Scientist: The target is a nucleotidyltransferase domain-containing protein from a Spirochaetaceae bacterium.

Target sequence: MSGDTTVVVSDEFRADVERAIEVLRSEGAKEIYVFGSIVEPESQRSPSDLDLAVSGLPPERFFHVHGVLLGELEHEFDLVDLDQDSRFVRALREWGTLERVG

Starting nanobody, numbered sequentially along the chain: EVQLVESGGGLVQAGESLRLSCAASGSTSSYRMQGWYRQPPGKQREGVAAIFRPGEEYYAESVKGRFAISKANAKNTVYLQMNSLRPEDTAVYYCKVEVKRNEYWGQGTQVTVSS

Folding the sequences together gives this model.
Amino acid sequence: MSGDTTVVVSDEFRADVERAIEVLRSEGAKEIYVFGSIVEPESQRSPSDLDLAVSGLPPERFFHVHGVLLGELEHEFDLVDLDQDSRFVRALREWGTLERVG
Amino acid sequence: EVQLVESGGGLVQAGESLRLSCAASGSTSSYRMQGWYRQPPGKQREGVAAIFRPGEEYYAESVKGRFAISKANAKNTVYLQMNSLRPEDTAVYYCKVEVKRNEYWGQGTQVTVSS
């Protein structure tokens, strides 16, 4: 994986990432990642979504955090809890490109 | 505009079960989230159970093991199976969906659990 690709985002997209970090940290998240089209070279067509992944977030806070992000972020987003035991999460951890942002 | 129609609420005894349904207009394949919230008397609305894209189910701690969310995409309907109901589950239950950055709510259905 020579020459790791740095995600190129608009200022608005970067602002959403920074806001998401603030919200997730304040609710106890340990690790915060972006993934999907924003971090994958073959998906560099204009990304319209912010794909976020988090670990360490208390599960009872997930509904609240999701609602806060819905109100505060400018872009469409998905939030994935990496602590869930699911096929998607396993695949994301094994084969996906997760870039830590917080 | 997404229209949501809840059904299945009512009055039951503690320990009994209810199944809520929420039928949505249009295709549900574009929904980022489909789920249920509730507002207990005198309290703020709280999340109960939801399916977040790409299919991850989440439950409030107070309902884990008792409630189960499911969906039938061919019917554009999401269900909440509520077992072992307790008086503290008494609330107005609202269906919610998220499409893009917008949220849509049903009118709510009352669930009352008596001891």
């Amino acid at each position: 994986m020579s020459g790791d690709t740095t995600v190129v985002v608009s200022d608005e997209f970067r602002a959403d990432v920074e806001r998401a970090i603030e919200v997730l940290r304040s609710e106890g998240a340990k690790e915060i990642y972006v993934f999907g089209s924003i971090v994958e070279p073959e998906s560099q067509r204009s990304p319209s979504d912010l794909d976020l992944a988090v670990s360490g977030l208390p599960p009872e806070r997930f509904f609240h955090v999701h609602g806060v992000l819905l109100g505060e972020l400018e872009h469409e987003f998905d939030l994935v809890d990496l602590d869930q035991d699911s096929r998607f999460v396993r695949a994301l951890r094994e084969w996906g490109t997760l870039e830590r942002v917080g | 505009e997404v229209q949501l129609v809840e059904s299945g609420g009512g009055l039951v005894q503690a320990g009994e079960s209810l199944r809520l349904s929420c039928a949505a207009s249009g295709s549900t394949s574009s929904y980022r989230m489909q789920g249920w919230y509730r507002q207990p008397p005198g309290k703020q609305r709280e999340g109960v159970a939801a399916i977040f894209r790409p299919g991850e189910e989440y439950y409030a701690e107070s309902v884990k093991g008792r409630f189960a969310i499911s969906k039938a995409n061919a019917k554009n309907t999401v269900y909440l199976q509520m077992n072992s109901l307790r008086p503290e589950d008494t609330a107005v239950y609202y269906c919610k969906v998220e499409v893009k950055r917008n949220e849509y709510w049903g009118q709510g259905t009352q669930v009352t659990v008596s001891s």

Colleague: Every structure and every statement about binding here comes from computation rather than measurement.

Scientist: What happens with P to D at position 54 in the nanobody's CDR2, plus E to R at position 98 in CDR3?

Colleague: Predicted affinity decreases sharply. Originally, P54 rests against target F88, while E98 hydrogen-bonds to target H66 and touches L70. The variant has no reliable modelled placement, so its contacts cannot explain the loss. We keep the starting sequence.

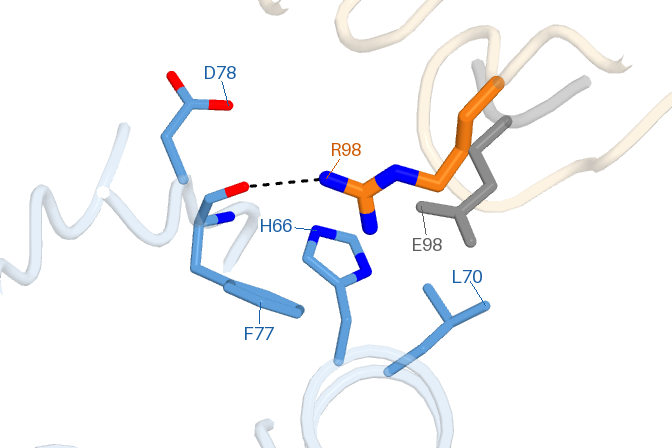
E to R at position 98 near target H66, L70, F77 and D78, with the old side chain gray, the new one orange and target residues blue. Throughout, dashed lines are the polar contacts of just the one model drawn; a bond that most other predictions lack is treated as absent in the text.

Scientist: What about F to Y at position 52, in CDR2?

Colleague: Computed binding goes up. F52 lies against target F62, F63 and H66. Tyrosine keeps F62 and H66, and the binder's E57 backbone gains a hydrogen bond to target Q84. The added hydroxyl may settle the loop differently while the ring still covers aromatic surface. This becomes the parent sequence.

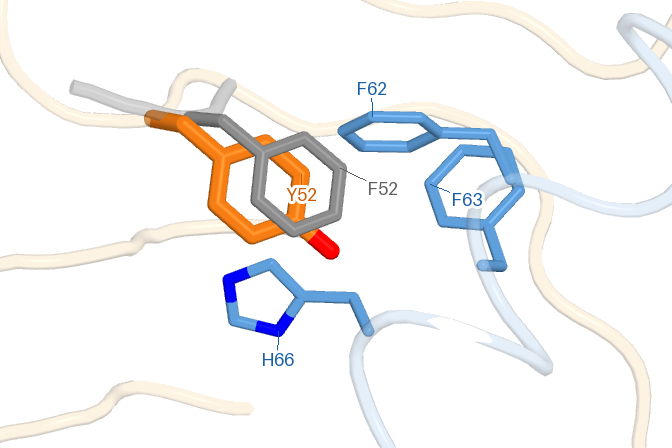
F to Y at position 52, with target F62, F63 and H66.

Scientist: And R to H at position 53 with Y to W at position 58, both in CDR2?

Colleague: That gives a large predicted loss. In the parent sequence, R53 forms salt bridges with target D49 and D78, and Y58 meets target F62, F63, D81 and Q84. Reduced charge or added bulk could be responsible, but the modelled complex is too uncertain to tell.

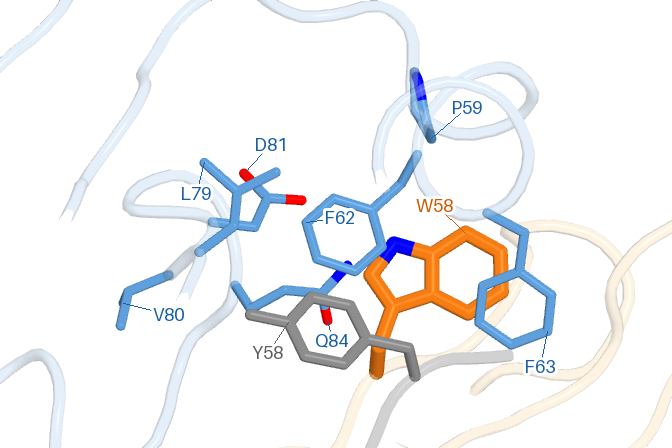
Y to W at position 58, with target F62, F63, D81 and Q84.

Scientist: How does Y to H at position 58 fare with R to K at position 101, in CDR3?

Colleague: It outperforms the parent sequence in silico. H58 covers the same target residues as tyrosine, but hydrogen-bonds to Q84 instead of the D81 backbone. K101 keeps arginine's bond to the target's L73 backbone and adds one to that of L70, while letting go of E74. Lysine may suit the exposed carbonyls at this helix end. Elsewhere, binder E98 regains its bond to target H66, while R53 loses target D49. Neither substitution can take sole credit, and both carry forward.

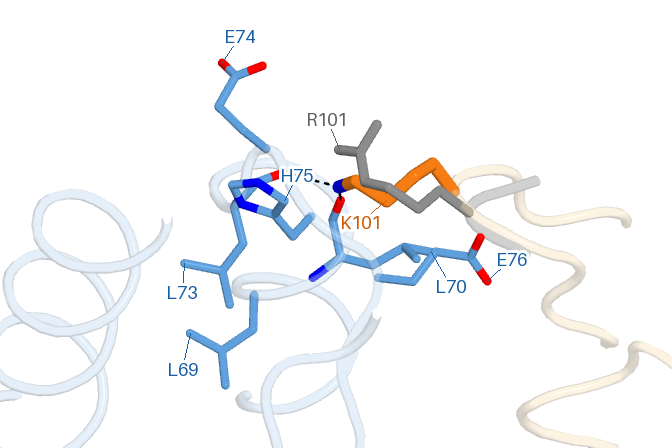
R to K at position 101, with target L70, L73, E74, H75 and E76.

Scientist: What about R to Y at position 32, in CDR1, with E to K at position 98?

Colleague: Computed binding goes down steeply. R32 forms salt bridges with target D49, E76 and D78 and hydrogen-bonds to the F77 backbone. Tyrosine lies against H66, E76 and F77 without those bonds. K98 keeps glutamate's partners, so I suspect the missing arginine, even though binder R53 picks up salt bridges to D49 and E76.

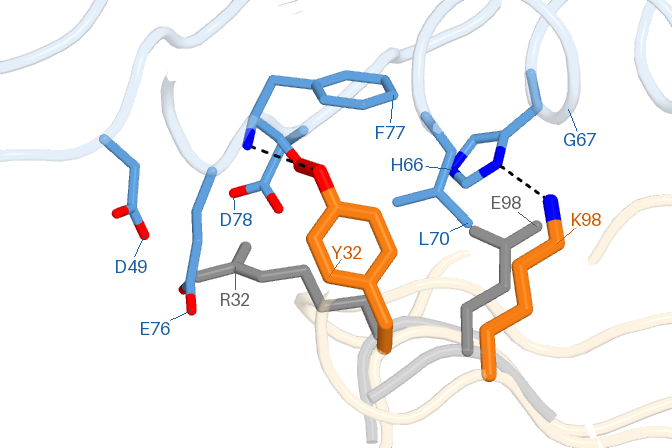
R to Y at position 32 and E to K at position 98, with target D49, H66, L70, E76 and D78.

Scientist: Suppose we pair R to H at position 32 with E to M at position 98?

Colleague: The variant underperforms badly in silico. H32 offers only a hydrogen bond to target E76, and as a shorter, mostly neutral residue it probably cannot serve the whole acidic cluster. M98 touches target H66 and L70 but lacks glutamate's hydrogen bond. Both could contribute.

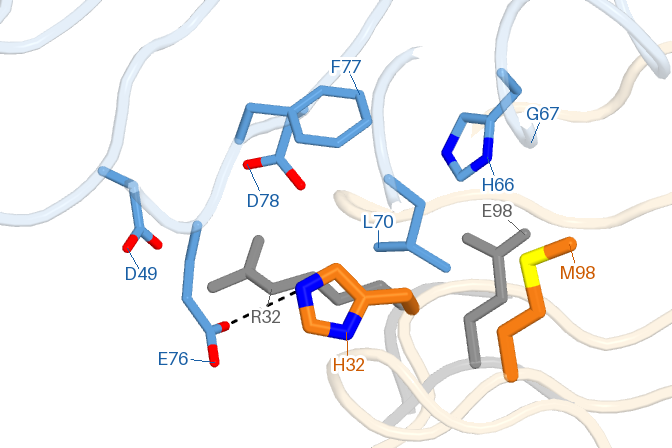
R to H at position 32 and E to M at position 98, with target D49, H66, L70, E76 and D78.

Scientist: And R to Y at position 32 with Y to E at position 52?

Colleague: Predicted affinity decreases greatly. The pair removes the arginine facing the target's acids and the ring against target F62 and H66. Adding negative charge near an acidic surface seems unfavorable, but there is no trustworthy pose to check that against.

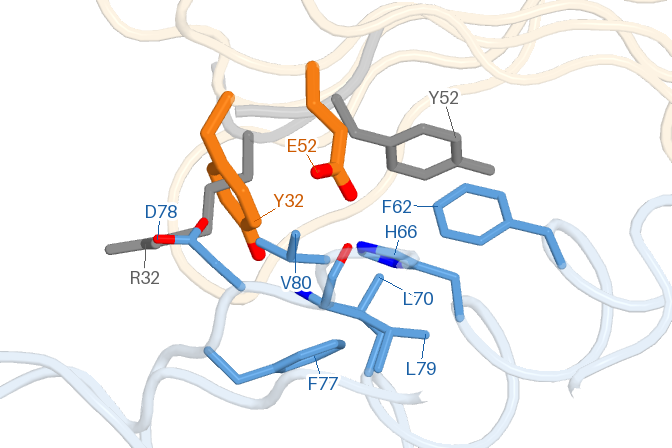
R to Y at position 32 and Y to E at position 52, with target F62, H66, F77 and D78.

Scientist: What if R to Y at position 32 comes with P to S at position 54?

Colleague: The predicted loss is large. Y32 touches and hydrogen-bonds to target E76, but the salt bridges from this position vanish. S54 still meets target F88, yet binder E56 and E57 lose their hydrogen bonds to target S86 and Q84. A looser CDR2 may compound the lost charge.

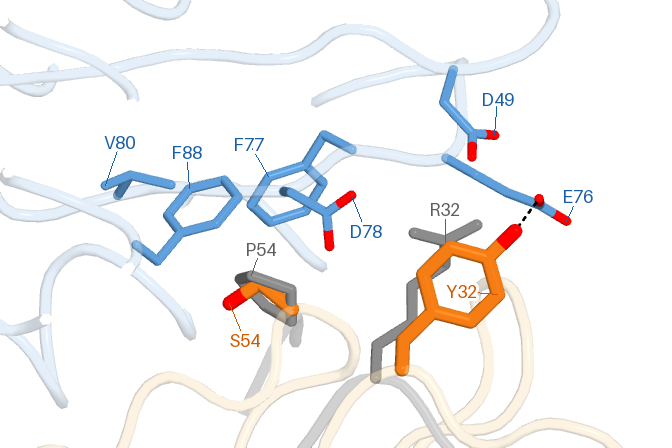
R to Y at position 32 and P to S at position 54, with target D49, E76, D78 and F88.

Scientist: How about R to Q at position 53 and Y to W at position 59, in CDR2?

Colleague: Computed binding goes down. R53 only grazes target D49 and D78 in this parent sequence, and Q53 only grazes D78 and L79. Either ring at 59 just brushes target F63. Binder R32 loses its packing against target E76, and the E57 bond to Q84 goes. Positive charge at 53 may help even at a distance, though these contacts explain little.

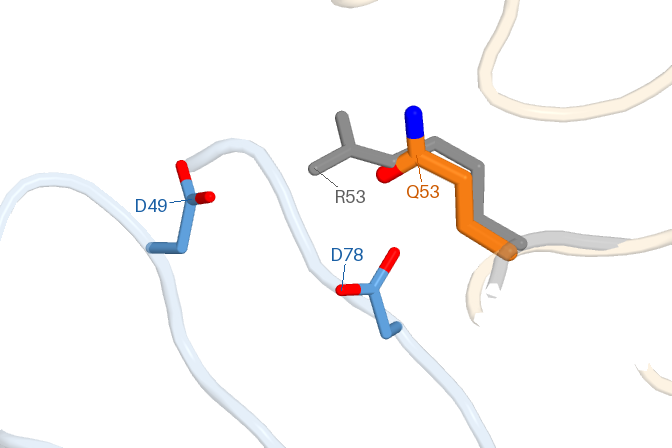
R to Q at position 53, with target D49 and D78.

Scientist: What comes of E to D at position 56, in CDR2, with N to A at position 102, in CDR3?

Colleague: Predicted affinity decreases. The shorter D56 trades a hydrogen bond to target S86 for contact with F88, which binder P54 no longer touches. Binder R53 gains a salt bridge to target D51 and the G55 backbone bonds to S86, but E57 loses Q84. Position 102 has no lasting contact either way, so the rearranged CDR2 is the likelier cause.

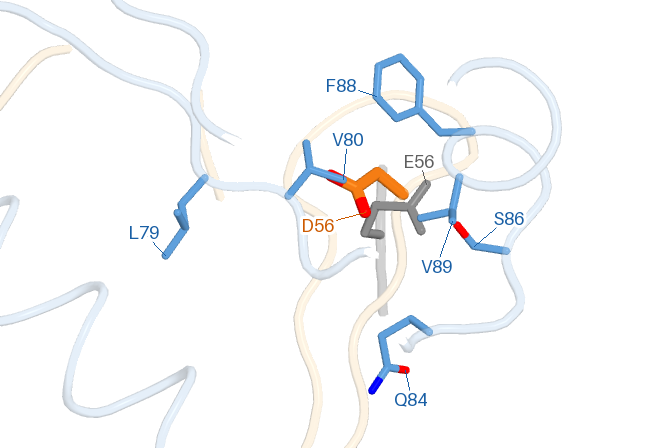
E to D at position 56, with target Q84, S86 and F88.

Scientist: And E to S at position 56 with Y to F at position 59?

Colleague: This underperforms the parent sequence in silico. S56 makes no consistent contact, perhaps being too short to reach target S86 as glutamate does. F59, like tyrosine, only skims target F63. A new hydrogen bond from binder H58 to target D81 apparently does not compensate.

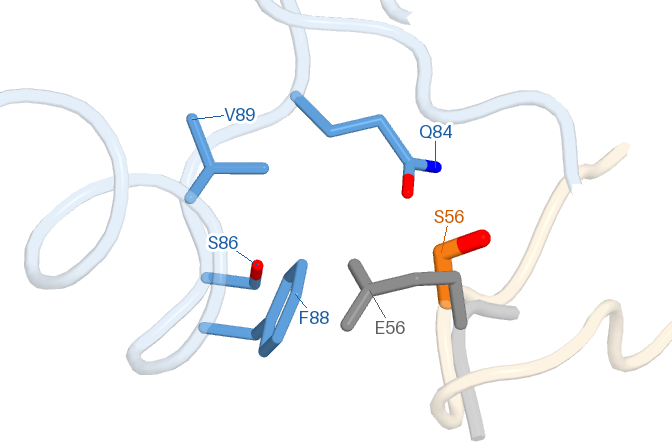
E to S at position 56, with target Q84, S86 and F88.

Scientist: What does R to V at position 32 do alone?

Colleague: It brings a predicted loss. Valine only brushes target H66 and F77, giving up arginine's salt bridges and its bond to the target backbone. Binder R53 regains D49, evidently without making up the difference. This isolates position 32 and suggests that its long, charged side chain matters.

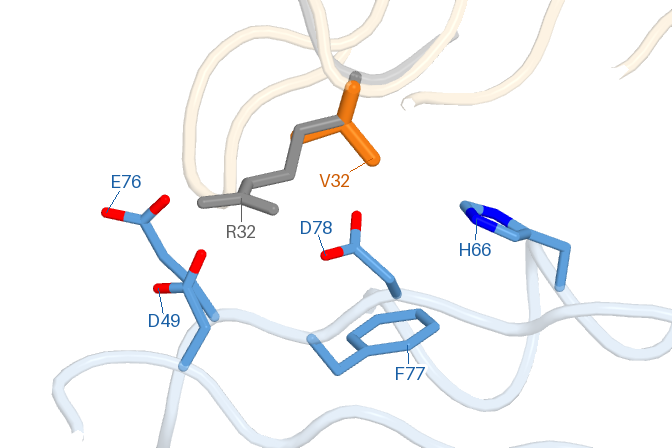
R to V at position 32, with target D49, H66, E76, F77 and D78.

Scientist: What about Y to R at position 52 with E to R at position 56?

Colleague: Computed binding goes down. Both new arginines form salt bridges with target D78, while binder R32 loses its own. Position 52 leaves target F62 and H66, and position 56 exchanges S86 for F88. The added charges seem to compete for an acid that already has a partner, at the cost of aromatic packing.

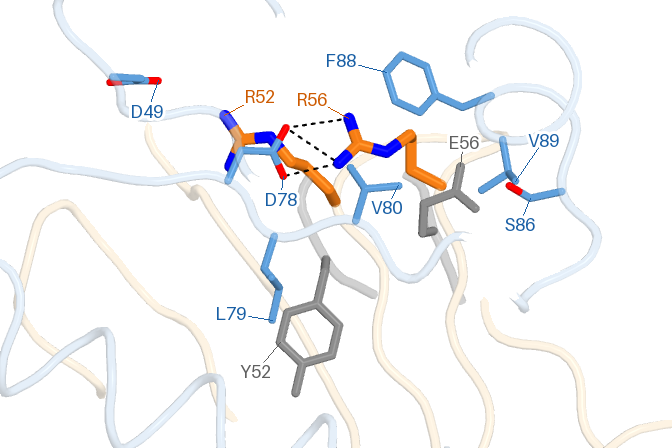
Y to R at position 52 and E to R at position 56, with target D49, D78, S86 and F88.

Scientist: And R to I at position 32?

Colleague: Predicted affinity decreases. Isoleucine makes only glancing contact with target H66, L70, F77 and D78. Binder Y52 gains target F63 and R53 gains D49, but as with valine, a hydrocarbon appears unable to replace arginine's polar network.

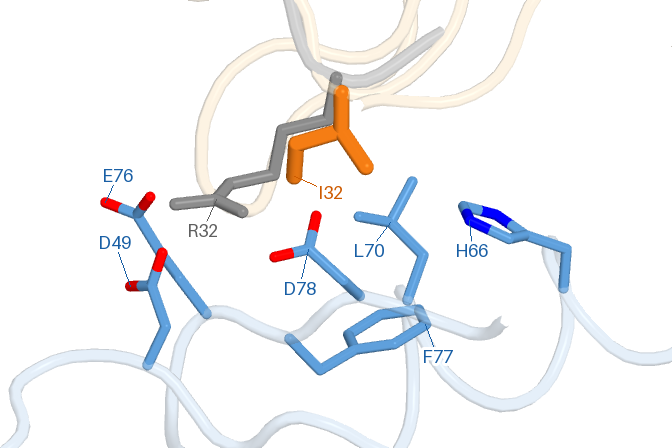
R to I at position 32, with target H66, L70, E76, F77 and D78.

Scientist: How does Y to W at position 52 fare with N to T at position 102?

Colleague: The result is a predicted loss. W52 keeps target F62 and H66, adds F63 and hydrogen-bonds to H66. However, binder E98 loses its own bond to H66, E57 loses target Q84, and K101 loses H75. With position 102 still making no stable contact, the larger ring may be disturbing its neighbors.

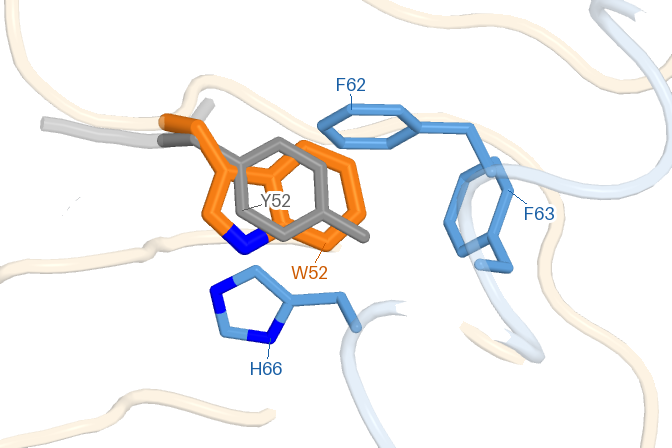
Y to W at position 52, with target F62, F63 and H66.

Scientist: What about P to G at position 54?

Colleague: Computed binding goes down a long way. Proline sits against target F88, whereas glycine scarcely reaches it, and binder E56 and E57 lose their bonds to target S86 and Q84. Removing the side chain probably both uncovers hydrophobic surface and makes the loop more flexible.

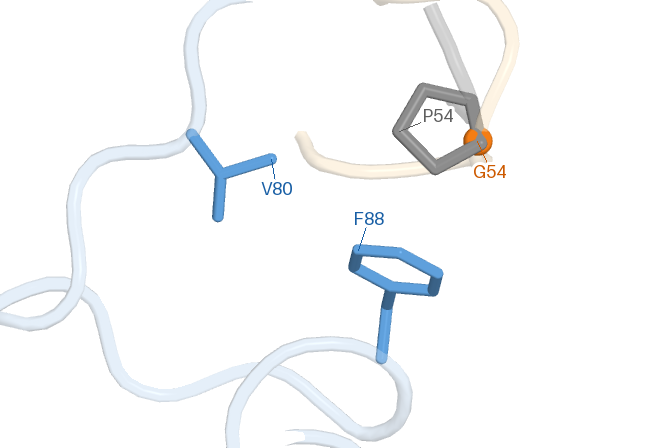
P to G at position 54, with target V80 and F88.

Scientist: And P to Y at position 54 with E to I at position 98?

Colleague: Predicted affinity increases. Where proline meets only target F88, Y54 also reaches F35, D51, D78 and V80, and hydrogen-bonds to D51. A ring with a polar tip plausibly suits this mix of hydrophobic and acidic residues. I98 keeps target L70 but gives up the bond to H66. Binder R53 regains target D49 and E103 regains L70, while E56 loses S86. The contacts point to tyrosine, but neither substitution is tested alone. Both enter the parent sequence.

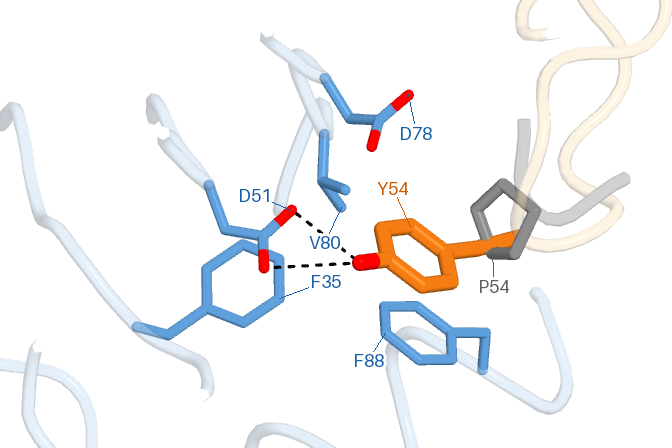
P to Y at position 54, with target F35, D51, D78, V80 and F88.

Scientist: What does K to G at position 100, in CDR3, do?

Colleague: Computed binding is essentially unchanged. K100 rests against target E76, while glycine only skims E76 and L70. That lysine contact seems to contribute little, and the parent sequence stays as it is.

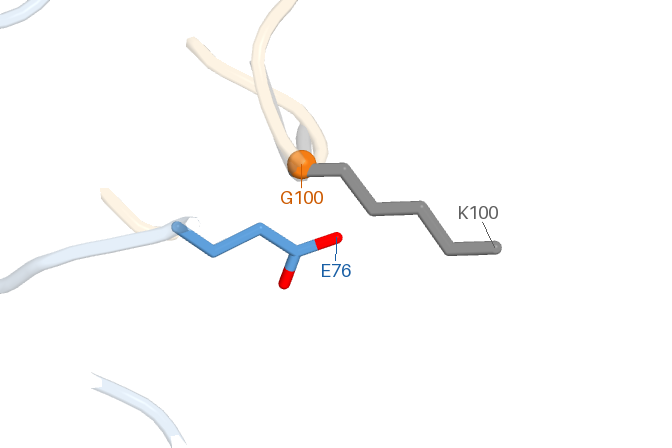
K to G at position 100, with target E76.

Scientist: Which design comes out best overall?

Colleague: The one combining F to Y at position 52, P to Y at position 54, Y to H at position 58, E to I at position 98 and R to K at position 101. It far outperforms the start in silico, and its interface is modelled with confidence.

Its sequence is: EVQLVESGGGLVQAGESLRLSCAASGSTSSYRMQGWYRQPPGKQREGVAAIYRYGEEHYAESVKGRFAISKANAKNTVYLQMNSLRPEDTAVYYCKVIVKKNEYWGQGTQVTVSS

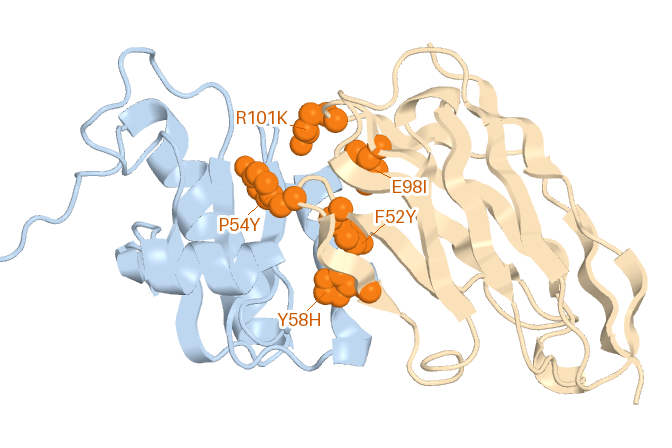
The whole final complex, with the target pale blue, the binder pale orange and side chains that differ from the start as orange spheres.

Scientist: So what does this target want from a binder?

Colleague: The predictions favor arginine at binder position 32, facing target D49, E76 and D78, with R53 supporting it. They favor tyrosine at 52 against target F62 and H66, and tyrosine at 54, packing among F35, V80 and F88 while bonding to D51. H58 provides a compact, polar ring beside target F62, F63 and Q84. In CDR3, hydrophobic I98 meets target L70, and K101 donates hydrogen bonds to the L70 and L73 backbone. The choices at 54, 58, 98 and 101 are supported only as pairs, and position 100 tolerates glycine.

The predictions argue most directly against replacing R32 or putting glycine at 54. Less certainly, they disfavor a charged residue or tryptophan at 52, a shorter side chain at 56, and extra arginines crowding target D78.